# Fitting a minibinder to the death effector domain of c-FLIP

The surface this binder covers is a patch of neighboring helices, with aromatic and aliphatic side chains in the middle and charged ones around the rim. It belongs to a death effector domain (DED) of the CASP8 and FADD-like apoptosis regulator, or c-FLIP, from Pongo abelii.

Target sequence: DYRVLMAEIGEDLDKSDVSSLIFLMKDYMGRGKISKEKSFLDLVVELEKLNLVAPDQLDLLEKCLKNIHRIDLKTKIQK

Starting minibinder, 76 residues: PSEEERERERERDRRELRKIVRRNLKKAGGNPEALKEAYHELIDLMIRIAEGKSPEVVEKLKEMKKEVDEIIEELA

The binder's first helix lies over target F23 and reaches the acidic D14 and D17. Its second helix covers target M25, Y28 and the stretch from D59 to N67, while the third touches target L24 and D27. All structures and binding outcomes here are computed, not measured.

## The charged rim and the nonpolar middle

Step 1 is D13K/K27Y, and predicted affinity drops sharply. In the starting design, binder D13 forms a salt bridge with target K26, and binder K27 pairs with target D17 while hydrogen bonding to the backbone of I68. The swaps reverse one charge and remove the other, which plausibly undoes both pairings. The variant cannot be placed reliably on the target, so its own contacts are unknown.

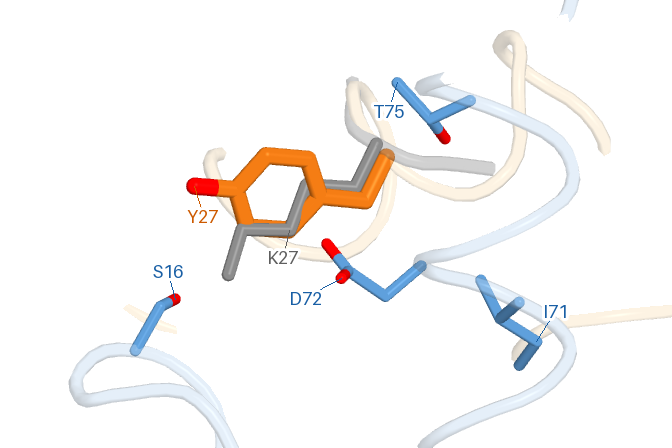
K27Y, with the old binder laid onto the new pose: old side chain gray, new one orange, and target S16, I71, D72 and T75 blue. In every panel, a dashed line is a polar contact in that particular model; the discussion ignores those that don't recur across predictions.

The thing to know about step 2, K27R/Y39H, is that it leaves the predicted interaction about the same. Arginine preserves the salt bridge to target D17 and adds D14, while histidine hydrogen bonds to target N67. However, binder R23 loses its bridges to those same aspartates, so the gains may simply offset the losses. The starting design stays.

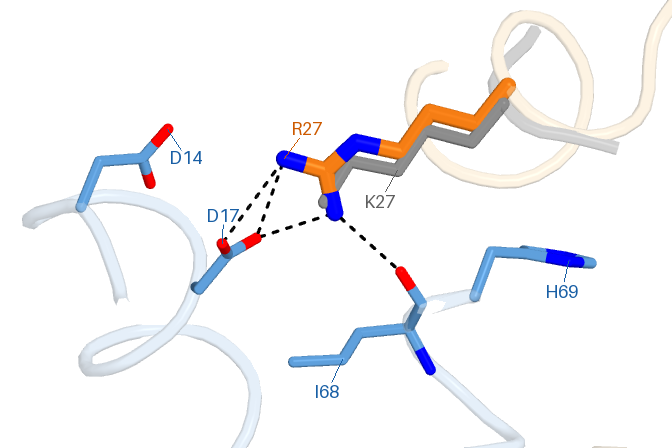
K27R beside target D14, D17, I68 and H69.

The I20Q/R23H/L42Q variant of step 3 is expected to be far less able to bind, and it has no dependable pose. Binder I20 normally rests on target S20 and F23, and binder L42 on target K63, C64 and N67. Glutamine brings a polar amide to both packing sites, while histidine largely gives up the charge facing target D14 and D17. Any of these could be costly.

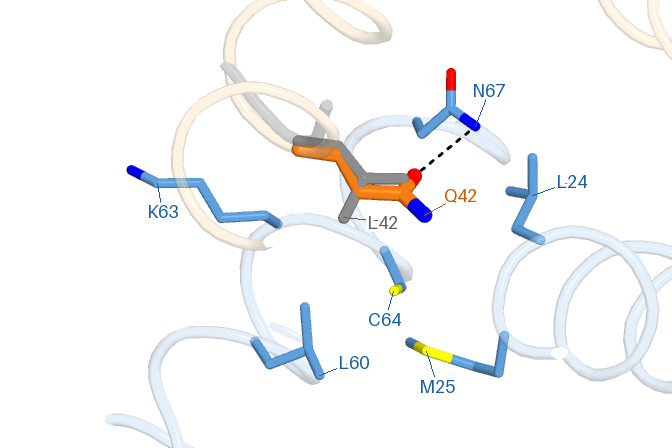
L42Q among target L24, M25, L60, K63, C64 and N67.

## Along the second helix and over the target's phenylalanine

With Y39Q/L45K/I49Y in step 4, modelled binding holds steady, and the swaps are not kept. All three positions go from packing alone to polar contacts: binder Q39 hydrogen bonds to target N67, binder K45 pairs with target D59, and binder Y49 hydrogen bonds to target Q57 and D59. Lysine and tyrosine also pack against target L60, which may be why they are tolerated.

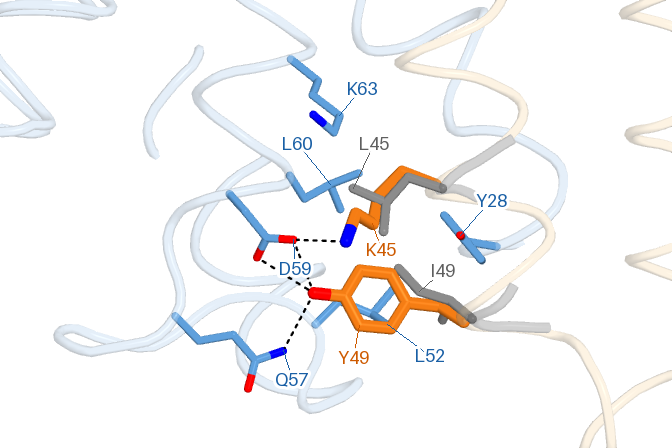
L45K and I49Y with target Y28, L52, Q57, D59, L60 and K63.

In step 5, L17V/Y39N produces much looser predicted binding than the best design so far. Binder L17 ordinarily leans on target F23, and binder Y39 on target N67. Both replacements are shorter and less inclined to form helices, so lost reach or a less stable fold could be responsible. No trustworthy pose emerges to settle it.

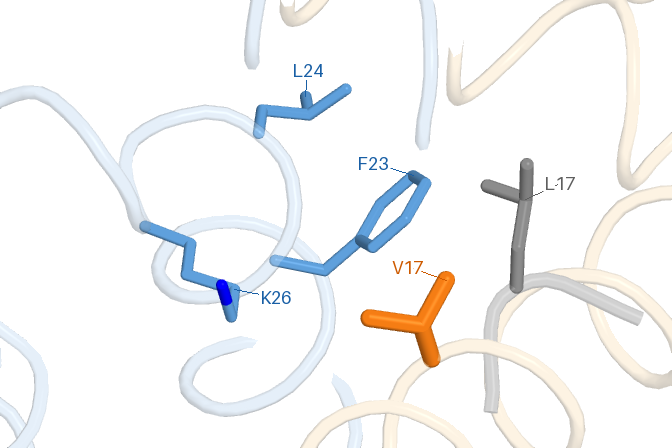
L17V near target F23, L24 and K26.

Step 6, Y39F/M46F, is likely very detrimental to binding, and the prediction leaves the binder's placement uncertain. Position 39 loses only a hydroxyl. Binder M46, which fits against target M25 and Y28, trades a flexible chain for a rigid ring. Crowding there is a reasonable guess, though neither swap is tested alone.

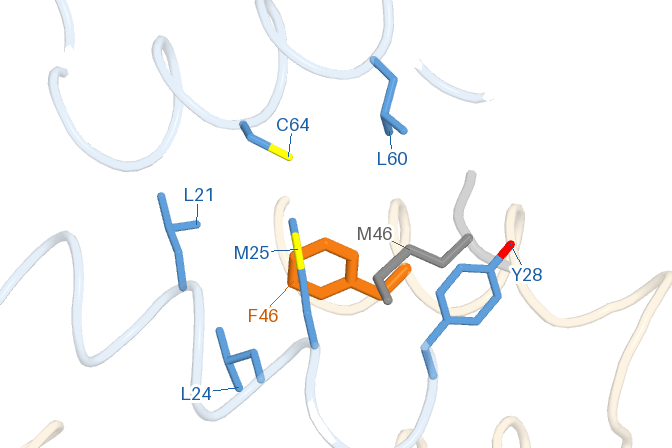
M46F among target L21, L24, M25, Y28, L60 and C64.

Step 7 is I20V/K60R, and predicted affinity is flat, so neither swap carries forward. Valine still touches target S20 but no longer reaches F23. Arginine adds a salt bridge and a backbone hydrogen bond with target D27, yet sits near the like charge of target R31. These effects may roughly cancel.

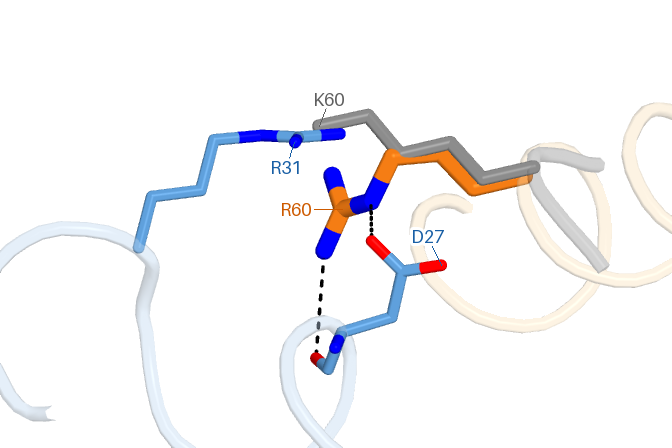
K60R with target D27 and R31.

The thing to know about I20S/K27T/L45H, step 8, is that it greatly weakens the modelled interaction, leaving no convincing pose. Serine offers target F23 little of isoleucine's nonpolar surface, and threonine cannot replace lysine's salt bridge to target D17. Histidine puts a polar ring where leucine meets target D59, L60 and K63. The damage cannot be divided among them.

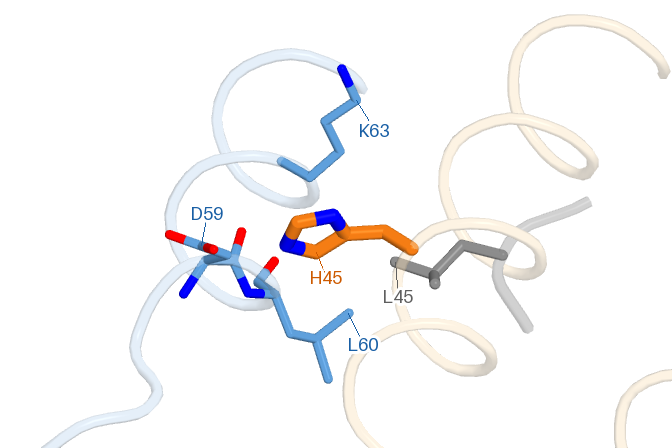
L45H beside target D59, L60 and K63.

## Where the first helix crosses the target

In step 9, the R23Y/A38N variant is expected to be better able to bind, and it becomes the best design so far. The contacts do not readily explain this. Tyrosine gives up arginine's salt bridges and only grazes target D14 and D17, while asparagine rests on target K66 as alanine does. Elsewhere, binder V57 comes into contact with target D27.

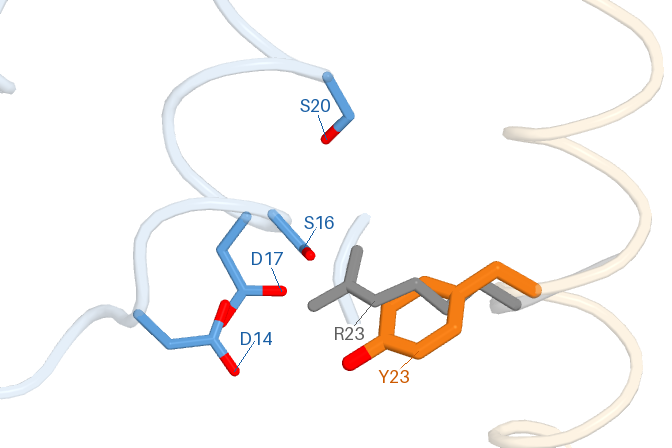
R23Y with target D14, S16, D17 and S20.

With E9Q/I20F in step 10, predicted binding weakens severely. In the best design so far, binder E9 has a salt bridge with target R31, whereas glutamine makes no lasting contact here. Phenylalanine keeps target S20 and F23 and adds L24, but binder D13 loses target F23 and R31, and binder K27 loses its hydrogen bond to target I68. Despite new salt bridges to target K26, the larger ring may be nudging the helix out of place.

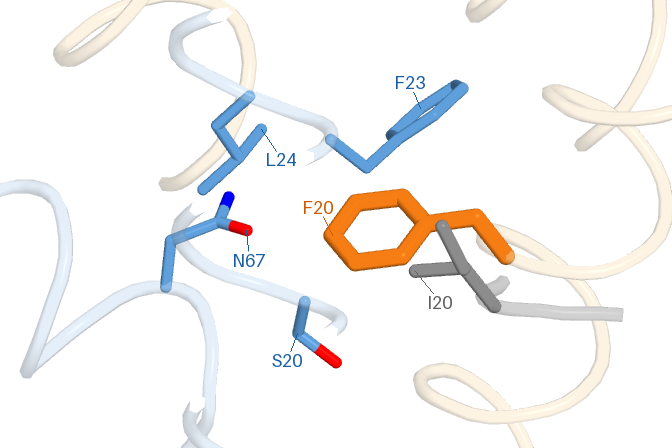
I20F against target S20, F23, L24 and N67.

Compared with the best design so far, step 11's K27R/Y39H/V57I produces looser computed binding. Arginine reproduces lysine's contacts. Histidine exchanges packing on target L24 and N67 for a hydrogen bond to N67, and isoleucine keeps target Y28 but lets go of D27. Binder I49 also loses target Y28, so thinner packing may outweigh the added polar contacts.

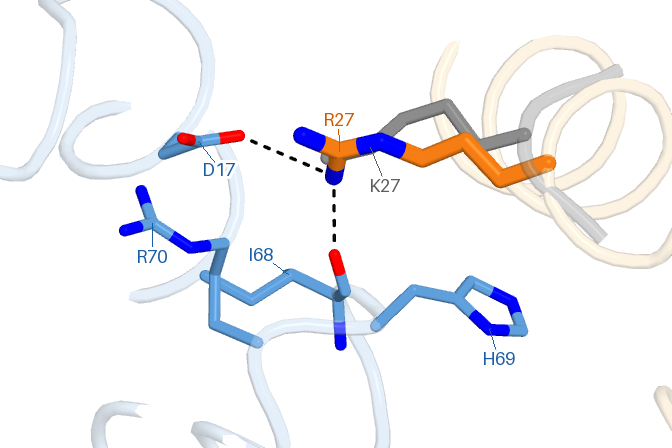
K27R near target D17, I68, H69 and R70.

Step 12, Y23R/V57I, is predicted to be neutral for binding, so the step 9 design stands. The restored arginine touches target S16 and hydrogen bonds to S20 without recovering its salt bridges. Isoleucine again holds target Y28 alone, where valine also reaches D27. Placing a positive charge near the acidic patch evidently does not guarantee a pairing.

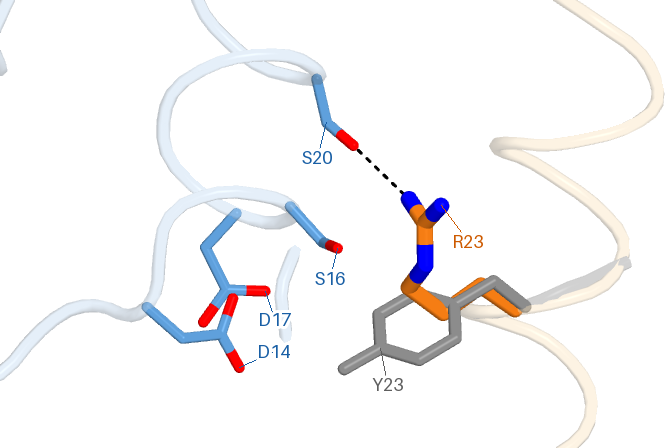
Y23R beside target D14, S16, D17 and S20.

## Around the target's K66 and N67

Step 13 is L35V/N38A/V57I, and predicted affinity goes up, so all three swaps are kept. Binder position 35 loses a glancing touch with target H69, alanine replaces asparagine against target K66, and isoleucine sits on target Y28. Binder E41 gains packing against target K66. These small shifts explain little. Alanine's preference for helices might help, but no swap can take sole credit.

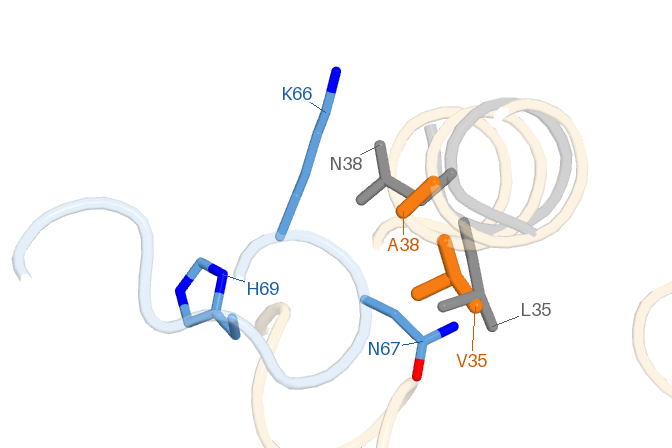
N38A and L35V with target K66, N67 and H69.

The thing to know about step 14, E9Q/Y39H, is that it strengthens the predicted interaction, and both swaps carry forward. Glutamine gives up the salt bridge to target R31 but still lies against it. Histidine replaces tyrosine's packing with a hydrogen bond to the amide of target N67, and binder K27 gains contact with target I68. Both swaps also appear in earlier losing variants, so their value may depend on the residues around them.

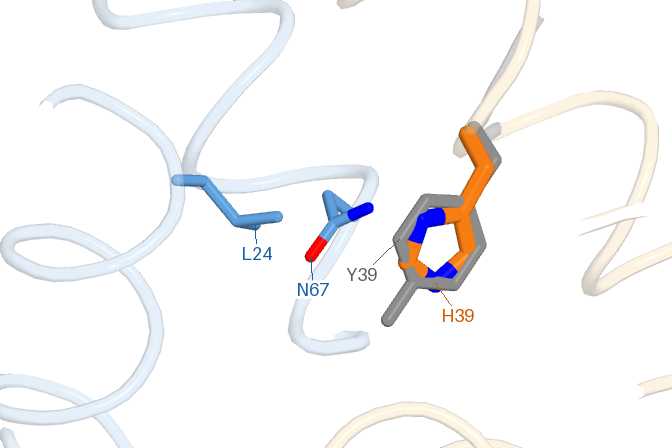
Y39H with target L24 and N67.

The Q9D/L42W variant in step 15 is expected to be much less able to bind, with no reliable placement on the target. Binder L42 is by now surrounded by target M25, K63, C64 and N67, a site probably too tight for tryptophan. Aspartate could in principle pair with target R31, which makes the bulky ring the likelier culprit, though this is not isolated.

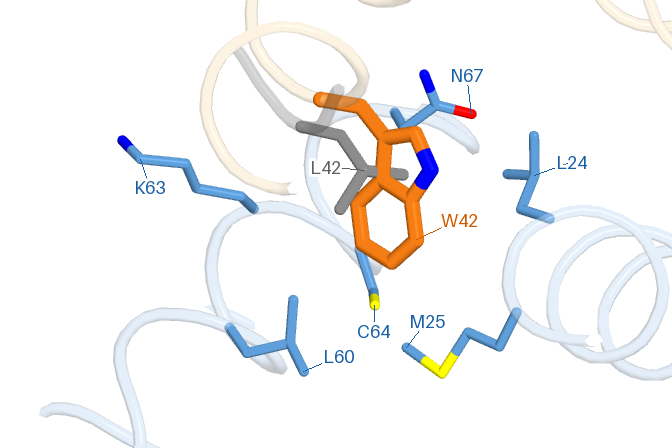
L42W among target L24, M25, L60, K63, C64 and N67.

## The edges of the interface

With E4A/Y23R/K36R in step 16, modelled binding improves slightly, and this becomes the best design so far. Tyrosine's hydrogen bond to target D14 gives way to arginine's salt bridges with D14 and D17, while contact with target S16 persists. That charge match is an appealing explanation. Binder positions 4 and 36 have no consistent target contact before or after, but could contribute indirectly.

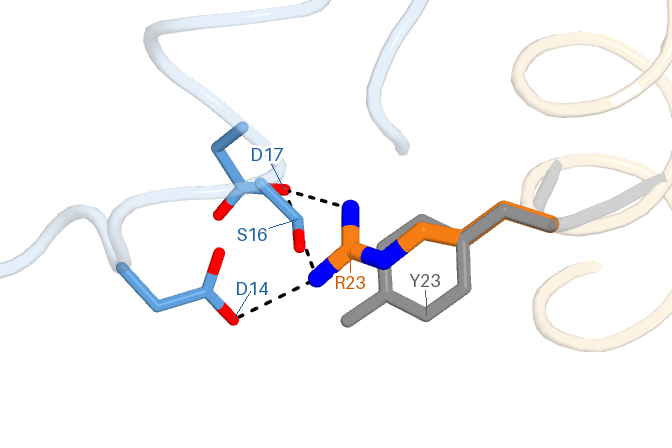
Y23R near target D14, S16 and D17.

In step 17, A34E/L45F produces predicted binding equivalent to the best design so far, and is not kept. Glutamate hydrogen bonds to target H69, which alanine does not engage. Phenylalanine retains leucine's contacts with target D59 and L60 and adds K63, but binder E41 loses its packing on that lysine. The ring may mostly be redistributing contact.

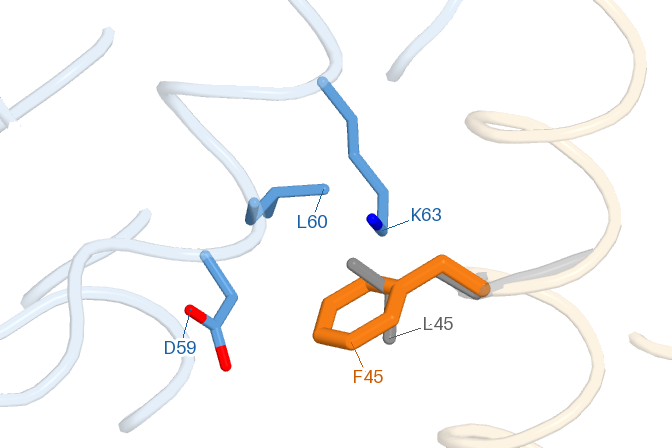
L45F beside target D59, L60 and K63.

## What this surface asks of a binder

The best design overall comes from step 16. It differs from the start by E4A/E9Q/L35V/K36R/Y39H/V57I, has a confidently modelled interface, and is predicted to bind far better.

Final sequence: PSEAERERQRERDRRELRKIVRRNLKKAGGNPEAVREAHHELIDLMIRIAEGKSPEIVEKLKEMKKEVDEIIEELA

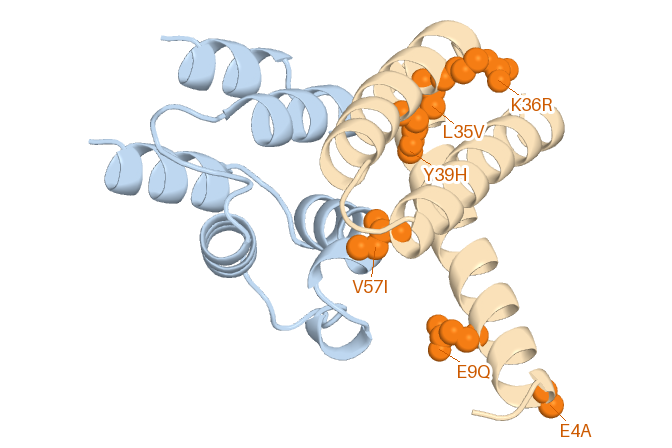
The final complex, with the target pale blue, the binder pale orange, and side chains that differ from the start as orange spheres.

The predictions favor a core of medium-sized nonpolar side chains: binder L17 and I20 on target F23, binder L42 between target M25 and C64, and binder M46 against target M25 and Y28. Every variant with a polar or aromatic replacement in this core fares far worse, although always alongside other swaps. Valine is tolerated at position 20, while its one appearance at 17 accompanies a large loss.

Around the core, the predictions favor complementary charges: binder D13 facing target K26 and R31, binder E41 facing target K66, and long basic side chains at binder positions 27 and 60 for target D17 and D27, respectively. Binder position 23 accepts arginine or tyrosine. The best design also sets Q9 against target R31, H39 against target N67 and I57 against target Y28, while binder positions 45 and 49 accept some larger or more polar side chains without a predicted gain.

The changes to avoid are crowding the core, making it polar, and reversing or stripping the charges at binder positions 13 and 27. The predicted gains all come from combinations of swaps outside the core.